The target is a glutaredoxin domain-containing protein from an unclassified Corynebacterium.

Target sequence: MTYHATVYSAPGCQRCRITALQLQKMGVDTTTVQIADHPDKAADMRARGELTLPLVEVSDEDGERFRWTDMRKDNLDALKALVNT

Starting antibody Fv, numbered sequentially along each chain: VH: QVQLQQPGAELVRPGASVKLSCKASGYDSTVYFMNWFKQRPDQGLEWIGRIVYVLELIHYNQKFKDKAILTVDRSSSTAYMQLSSLTSEDSAVYYCTRNDIGDRSKEPQEYWGQGTSVTVSS VL: DVVMTQTPLSLPVSLGDQASISCRSSQTHVNSDGNIYLHWYLQKPGQSPKLLIYKVSNRYSGVPDRFSGSGSGTDFTLKISRVEAEDLGVYFCSQDSIKSVTFGGGTKLEIK

A model of the two together, with the target as the first chain:
Amino acid sequence: MTYHATVYSAPGCQRCRITALQLQKMGVDTTTVQIADHPDKAADMRARGELTLPLVEVSDEDGERFRWTDMRKDNLDALKALVNT
Amino acid sequence: QVQLQQPGAELVRPGASVKLSCKASGYDSTVYFMNWFKQRPDQGLEWIGRIVYVLELIHYNQKFKDKAILTVDRSSSTAYMQLSSLTSEDSAVYYCTRNDIGDRSKEPQEYWGQGTSVTVSS
Amino acid sequence: DVVMTQTPLSLPVSLGDQASISCRSSQTHVNSDGNIYLHWYLQKPGQSPKLLIYKVSNRYSGVPDRFSGSGSGTDFTLKISRVEAEDLGVYFCSQDSIKSVTFGGGTKLEIK
Repeated sequence: MTYHATVYSAPGCQRCRITALQLQKMGVDTTTVQIADHPDKAADMRARGELTLPLVEVSDEDGERFRWTDMRKDNLDALKALVNT
Repeated sequence: QVQLQQPGAELVRPGASVKLSCKASGYDSTVYFMNWFKQRPDQGLEWIGRIVYVLELIHYNQKFKDKAILTVDRSSSTAYMQLSSLTSEDSAVYYCTRNDIGDRSKEPQEYWGQGTSVTVSS
Repeated sequence: DVVMTQTPLSLPVSLGDQASISCRSSQTHVNSDGNIYLHWYLQKPGQSPKLLIYKVSNRYSGVPDRFSGSGSGTDFTLKISRVEAEDLGVYFCSQDSIKSVTFGGGTKLEIK
């Protein structure tokens, strides 16, 4: 199963940098973008009460999608398990 | 060690719905797969669906897509399966299972509930 | 959709006999880690299934060495070198992929 991740970041976001590196290390095709260029994503985060970057969006080759915000070791561990199956 | 607690039996009428629970207890991981299976006498085991717990990513067997709804309550470590529009074909034992996600190069940590016997009777 | 075909459906034995159970897959999924997630379970009356063999040939902890799994491609086998009373019950093979789990129809190991 092939995965792609978009990491929505901002200048100086160390959690975003670490998250992107962990995704790359596990073999996920990872793109980092600036949240400032995506006001719809920022608005959606605010509507959900999610105030901490990164926003991570993941898709697989079948088009299934999931997402999270902040640096989350448990979500990274779960995705790593999916990649290795 | 993780144990999965399921109710022993549910008696329901045709056309109703039932919500089955699967509560984890003991030492608990935050990262796991939950599966649900149906077993009828002489028909073996059928996989209904899987939740990747922390991601809340759900995959359904297409046969059960209109029959079952899988959810999880993170605060109580409880997974649920709702079965709708019950018929006699839904009378079965339903198992939940949990696989703690860790190093998949090693032996799996797999846990089974005792099963819930659902009887649909007019 | 993957279909898992087990043979035989019923396998009567005497204690001490060798037993062999076949599982054929219509389509074998090799996962990205290079493994085939084909597993064997034993279900005793009134109990939930218990894992015996994982990823074709690996014995689960506590499973006696008289159990062995093998196979490749679409054909897989569980062998019991000397059947004991505690081995009686229904055996299932399964194939686990990331989006699907499929079981064989089961093989009842029973006394002649």

Every structure here is computed, and every effect on binding comes from a prediction model's assessment of the interface rather than from measurement.

Q: What happens when heavy T30->H, heavy L57->N and heavy R104->K are made together?

A: The combination is predicted to be neutral, so the starting design remains the reference. Heavy H30 gives up a faint touch on target D74, heavy N57 meets target F66 as leucine did, and heavy K104 stays beside target T85 while adding a hydrogen bond to the target's N84 backbone. Small gains and losses may cancel.

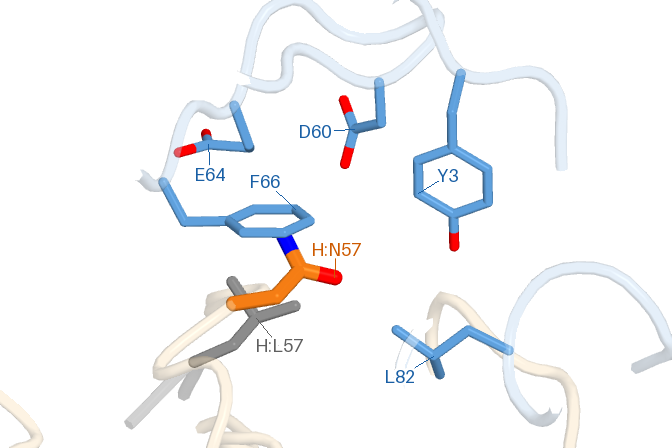
Heavy L57->N near target Y3, D60 and F66, with the old side chain gray, the new one orange and target residues blue. The close-ups each come from a single predicted structure, whose polar contacts are dashed; some don't hold up in repeat predictions, and the text doesn't count them.

Q: How does light N31->I, in CDR-L1, compare?

A: It scores level with the reference and is not kept. Both side chains rest against T85, the target's last residue, which seems indifferent to whether this neighbor is polar or greasy.

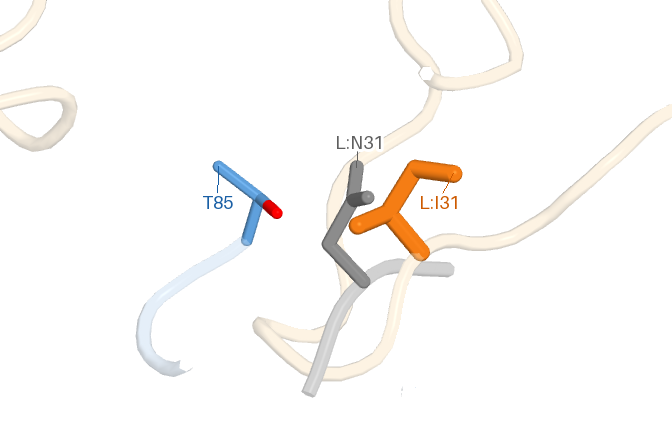
Light N31->I beside target T85.

Q: What about heavy V54->N, light S32->Y and light K99->H?

A: The model predicts a large loss and cannot place the antibody with confidence. In the reference, heavy V54 lies against target D74 and N75, light S32 hydrogen-bonds to the backbone of target V83 and T85, and light K99 forms salt bridges with target D60, D62 and E64. Losing that positive charge could be costly, but no substitution is isolated.

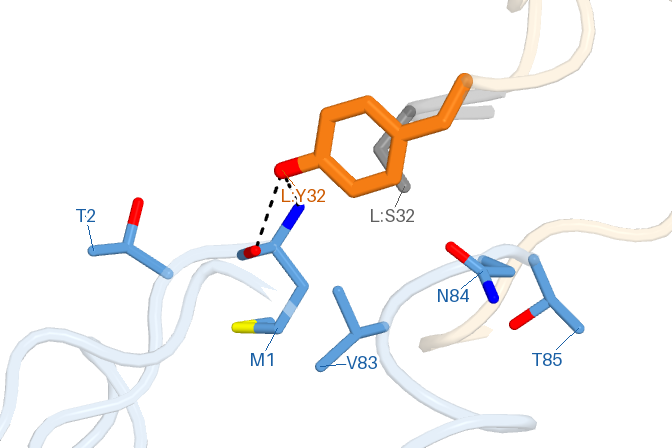
Light S32->Y near target V83, N84 and T85.

Q: What does heavy L57->Y do in CDR-H2?

A: It brings a large predicted gain and becomes the reference. Leucine reached only target F66. Tyrosine keeps that contact, extends to target Y3 and L82, and hydrogen-bonds to target D60. Its ring probably fills a hydrophobic patch between the target's strands and helix, while its hydroxyl suits the acid at the edge. This apparently outweighs hydrogen bonds lost from heavy H59 and light S32.

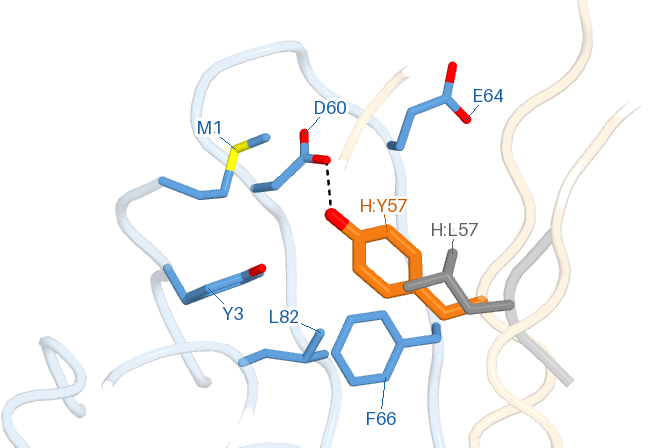
Heavy L57->Y among target Y3, D60, F66 and L82.

Q: How do heavy L55->G, heavy I58->K and light S32->L fare?

A: They score far below the reference, with no reliable pose. Heavy I58 and light S32 only grazed the target, whereas heavy L55 nestled among target F66, W68, N75 and A78. Glycine would leave that pocket empty, making it the likeliest of the three causes.

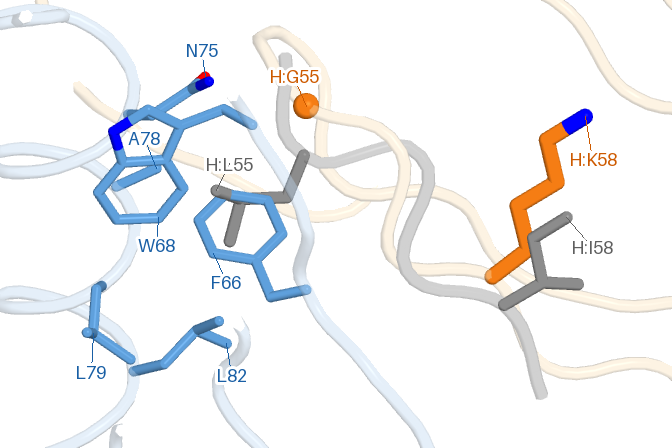
Heavy L55->G and heavy I58->K near target F66, W68 and A78.

Q: And heavy V54->I with heavy L55->Y and heavy R104->E?

A: This design is much less likely to bind, by the model, which finds no convincing arrangement. The larger side chains may crowd the target around N75 and W68, where valine and leucine fitted. The charge reversal beside target T85 cannot be judged separately.

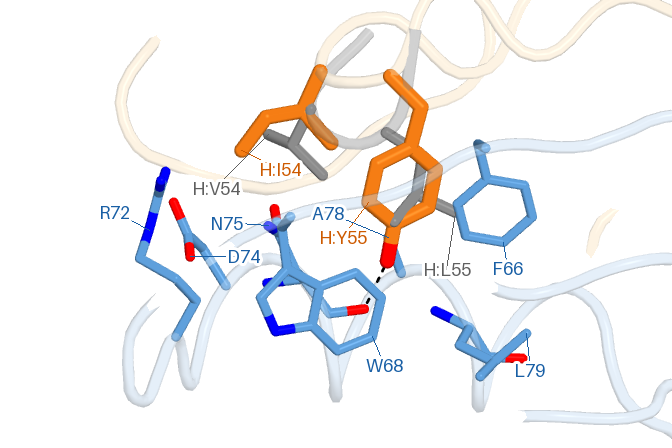
Heavy L55->Y and heavy V54->I near target F66, W68, D74 and N75.

Q: What follows from heavy Y57->H?

A: A large predicted loss. Histidine still touches target Y3 and F66 and hydrogen-bonds to target D60, but no longer reaches target L82. The hydrogen bond alone thus seems insufficient, and tyrosine's larger, less polar ring probably matters.

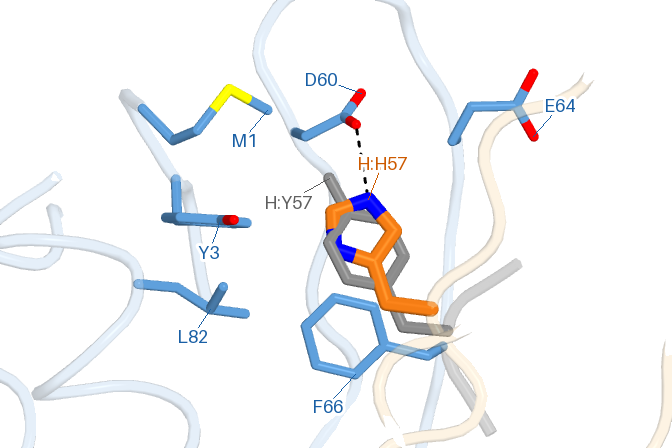
Heavy Y57->H among target Y3, D60, F66 and L82.

Q: What is the effect of heavy R104->D, in CDR-H3?

A: It is predicted to be neutral and is not carried forward. Arginine leaned on target T85, while aspartate makes no lasting contact. Neither that contact nor the positive charge appears important, which also makes this position an unlikely culprit in the earlier trial with glutamate.

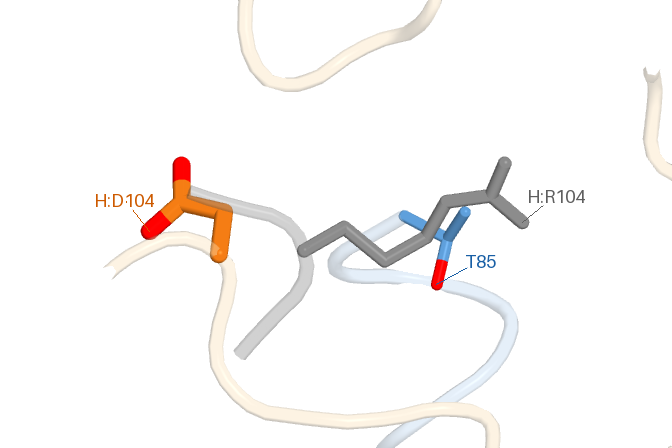
Heavy R104->D near target T85.

Q: How does the model treat heavy L55->Q?

A: It scores far below the reference, and the complex loses any dependable pose. Glutamine is close to leucine in size, but would bring a polar amide against target F66, W68 and A78. This single substitution suggests that the pocket needs a hydrophobic occupant.

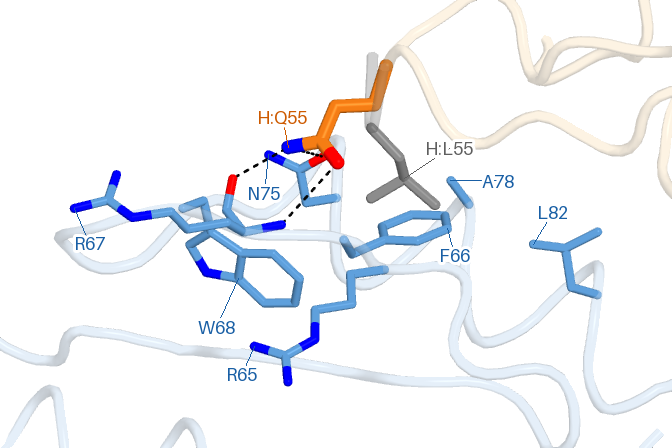
Heavy L55->Q near target F66, W68, N75 and A78.

Q: What comes of heavy T30->N, heavy M34->V and light S32->A?

A: Together they are predicted to be beneficial, and all three enter the reference. In CDR-H1, heavy N30 hydrogen-bonds to target D74, which threonine did not steadily reach. Light A32 settles against target T85, which serine only brushed. Heavy position 34 stays off the target. Either new contact could help, but the credit cannot be divided.

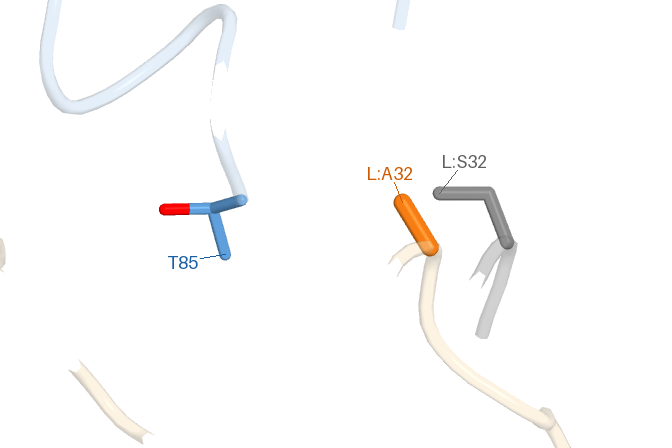
Light S32->A beside target T85.

Q: What if heavy L55->F is paired with heavy I101->K?

A: The pair is predicted to be strongly deleterious. Heavy F55 keeps leucine's contacts and adds target L82, but heavy K101 abandons the grip isoleucine had on target A81 and L82. A charged side chain probably suits that nonpolar helix face poorly, though phenylalanine may also be too bulky.

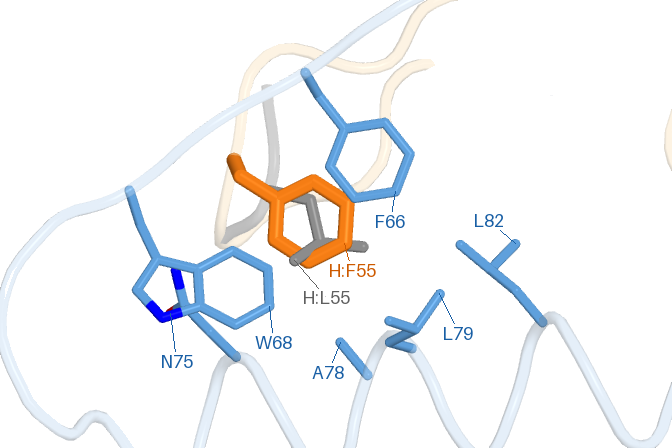
Heavy L55->F among target F66, W68, A78 and L82.

Q: Where do heavy N30->G, heavy H59->Y and light K99->T leave the design?

A: Far below the reference in predicted binding. Heavy G30 loses the hydrogen bond to target D74, and light T99 loses the salt bridge to target D62 and most of the contact with target M1. Heavy Y59 gains a hydrogen bond to target D60, but heavy I101 slips off target A81. The losses plausibly dominate, though their shares are unknown.

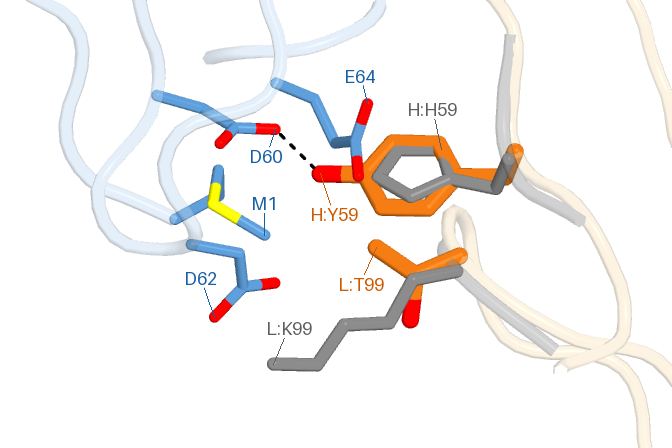
Heavy H59->Y and light K99->T near target M1, D60, D62 and E64.

Q: How does heavy Y57->R perform?

A: By the model, it is far less likely to bind. Arginine forms a salt bridge with target D60 and touches target E64 and F66, but leaves target Y3 and L82. As with histidine, satisfying the acid does not seem to replace tyrosine's hydrophobic coverage.

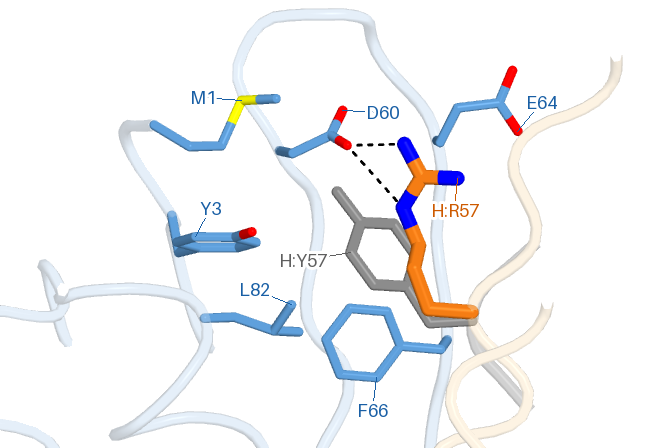
Heavy Y57->R near target Y3, D60, E64, F66 and L82.

Q: What do heavy N99->E and light V101->I, one in each CDR3, change?

A: They yield a predicted gain, and both join the reference. Neither position steadily touches the target before or after, so direct contacts do not explain the result. Elsewhere, heavy V31 reaches target D74, and light N31 and D33 engage target T85, perhaps through a small shift of the loops.

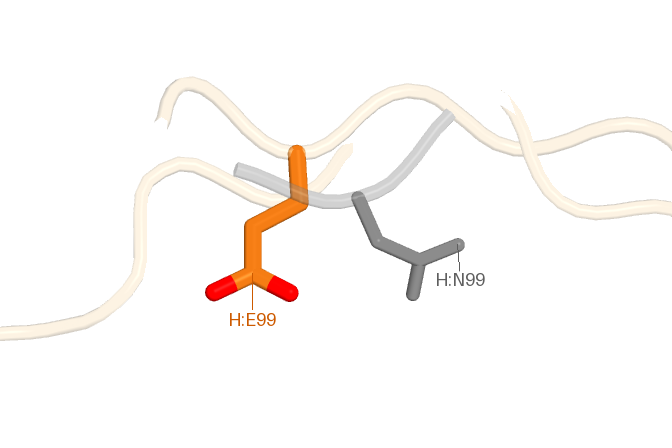
Heavy N99->E, with no target residue close enough to be drawn.

Q: What is the outcome of heavy N30->R with light Y37->M?

A: The pair scores below the reference. Arginine might seem a natural partner for target D74, yet it makes no stable contact, and asparagine's hydrogen bond is gone. Light M37 drops a marginal contact with target T85, and heavy R104 and light N31 also lose interactions there. Either substitution could be responsible.

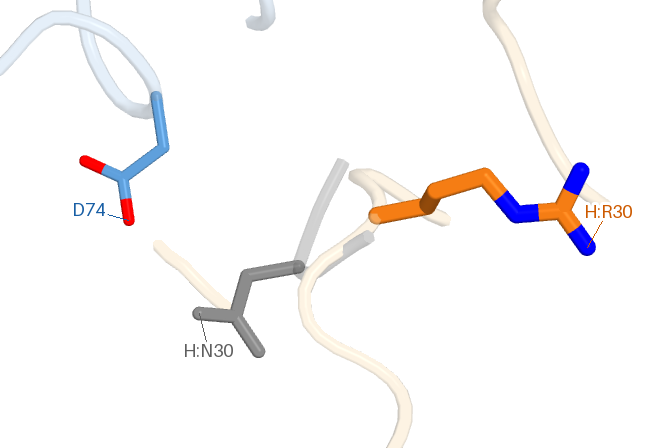
Heavy N30->R near target D74.

Q: What does heavy L55->V do?

A: It causes a large predicted loss. Valine still meets target F66 and N75 but falls short of target W68 and A78. A new salt bridge between heavy R74 and target D74 does not compensate. The pocket appears to need leucine's reach as well as its hydrophobicity.

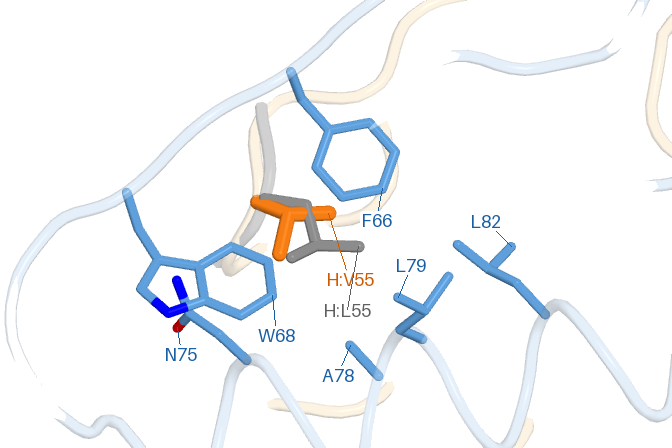
Heavy L55->V near target F66, W68, N75 and A78.

Q: How about heavy F33->M, in CDR-H1?

A: Predicted binding is essentially unchanged, and the reference stands. Methionine lets go of target L82, while heavy L55 picks up target L79 and heavy H59 bonds to target D60. The phenylalanine contact looks dispensable, perhaps because heavy Y57 also covers target L82.

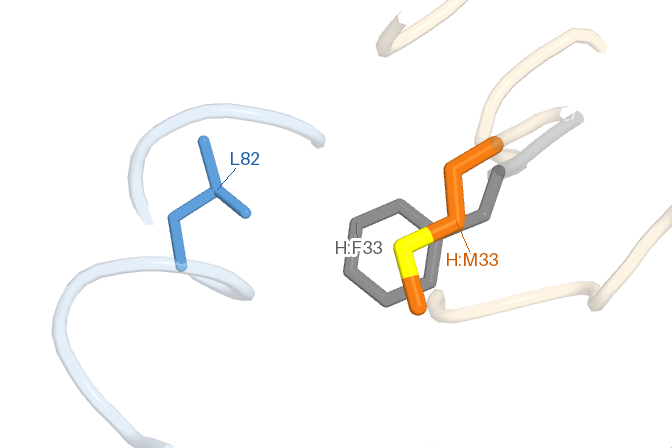
Heavy F33->M near target L82.

Q: What happens with heavy V54->T?

A: The substitution is predicted to be deleterious. Threonine has valine's shape, stays against target D74 and gains a hydrogen bond to target N75. However, heavy N30 loses its bond to target D74, heavy V31 loses contact there, and light N31 releases the target's T85 backbone. The hydroxyl may nudge the antibody out of a better fit.

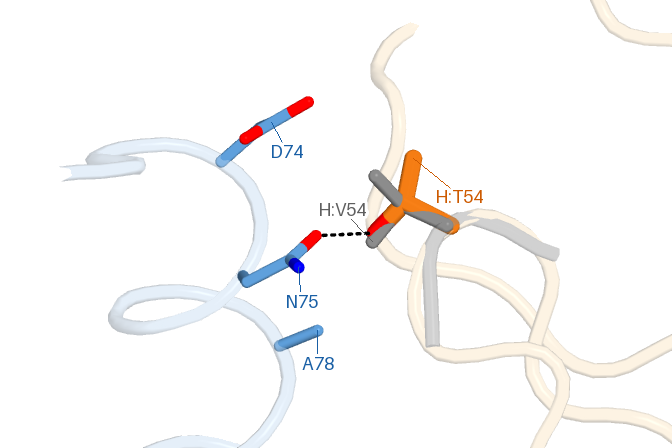
Heavy V54->T beside target D74, N75 and A78.

The best design overall carries heavy T30->N, M34->V, L57->Y and N99->E, with light S32->A and V101->I. It scores far above the start, and its predicted interface is confident.

Final sequence: VH: QVQLQQPGAELVRPGASVKLSCKASGYDSNVYFVNWFKQRPDQGLEWIGRIVYVLEYIHYNQKFKDKAILTVDRSSSTAYMQLSSLTSEDSAVYYCTREDIGDRSKEPQEYWGQGTSVTVSS VL: DVVMTQTPLSLPVSLGDQASISCRSSQTHVNADGNIYLHWYLQKPGQSPKLLIYKVSNRYSGVPDRFSGSGSGTDFTLKISRVEAEDLGVYFCSQDSIKSITFGGGTKLEIK

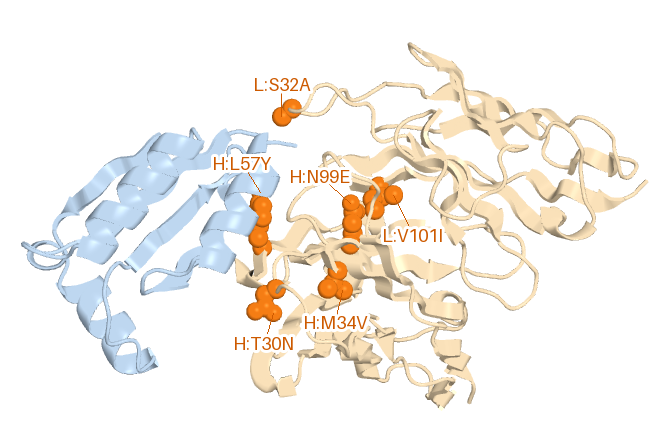
The final complex, with the target pale blue, the binder pale orange and side chains that differ from the start as orange spheres.

For this target, the predictions favor well-fitted hydrophobic side chains in CDR-H2. Heavy position 55 wants leucine, between target F66 and W68 on a strand and target N75 and A78 on a helix. Heavy position 57 wants tyrosine, covering target Y3, F66 and L82 while hydrogen-bonding to target D60. Heavy position 54 prefers valine to threonine beside target D74 and N75.

Evidence from combined substitutions is less certain, but favors heavy N30 as a hydrogen-bond partner for target D74, nonpolar heavy I101 against target A81, positive light K99 by target D62, and small light A32 beside target T85. Heavy E99 and light I101 are favored as a pair despite making no steady contact. Heavy positions 33 and 104 and light position 31 tolerate the single changes tried.

The predictions argue against shortening heavy L55 or making it polar, and give no support for enlarging it. They also argue against trading heavy Y57's hydrophobic coverage for a salt bridge or a smaller ring, even when the bond to target D60 survives.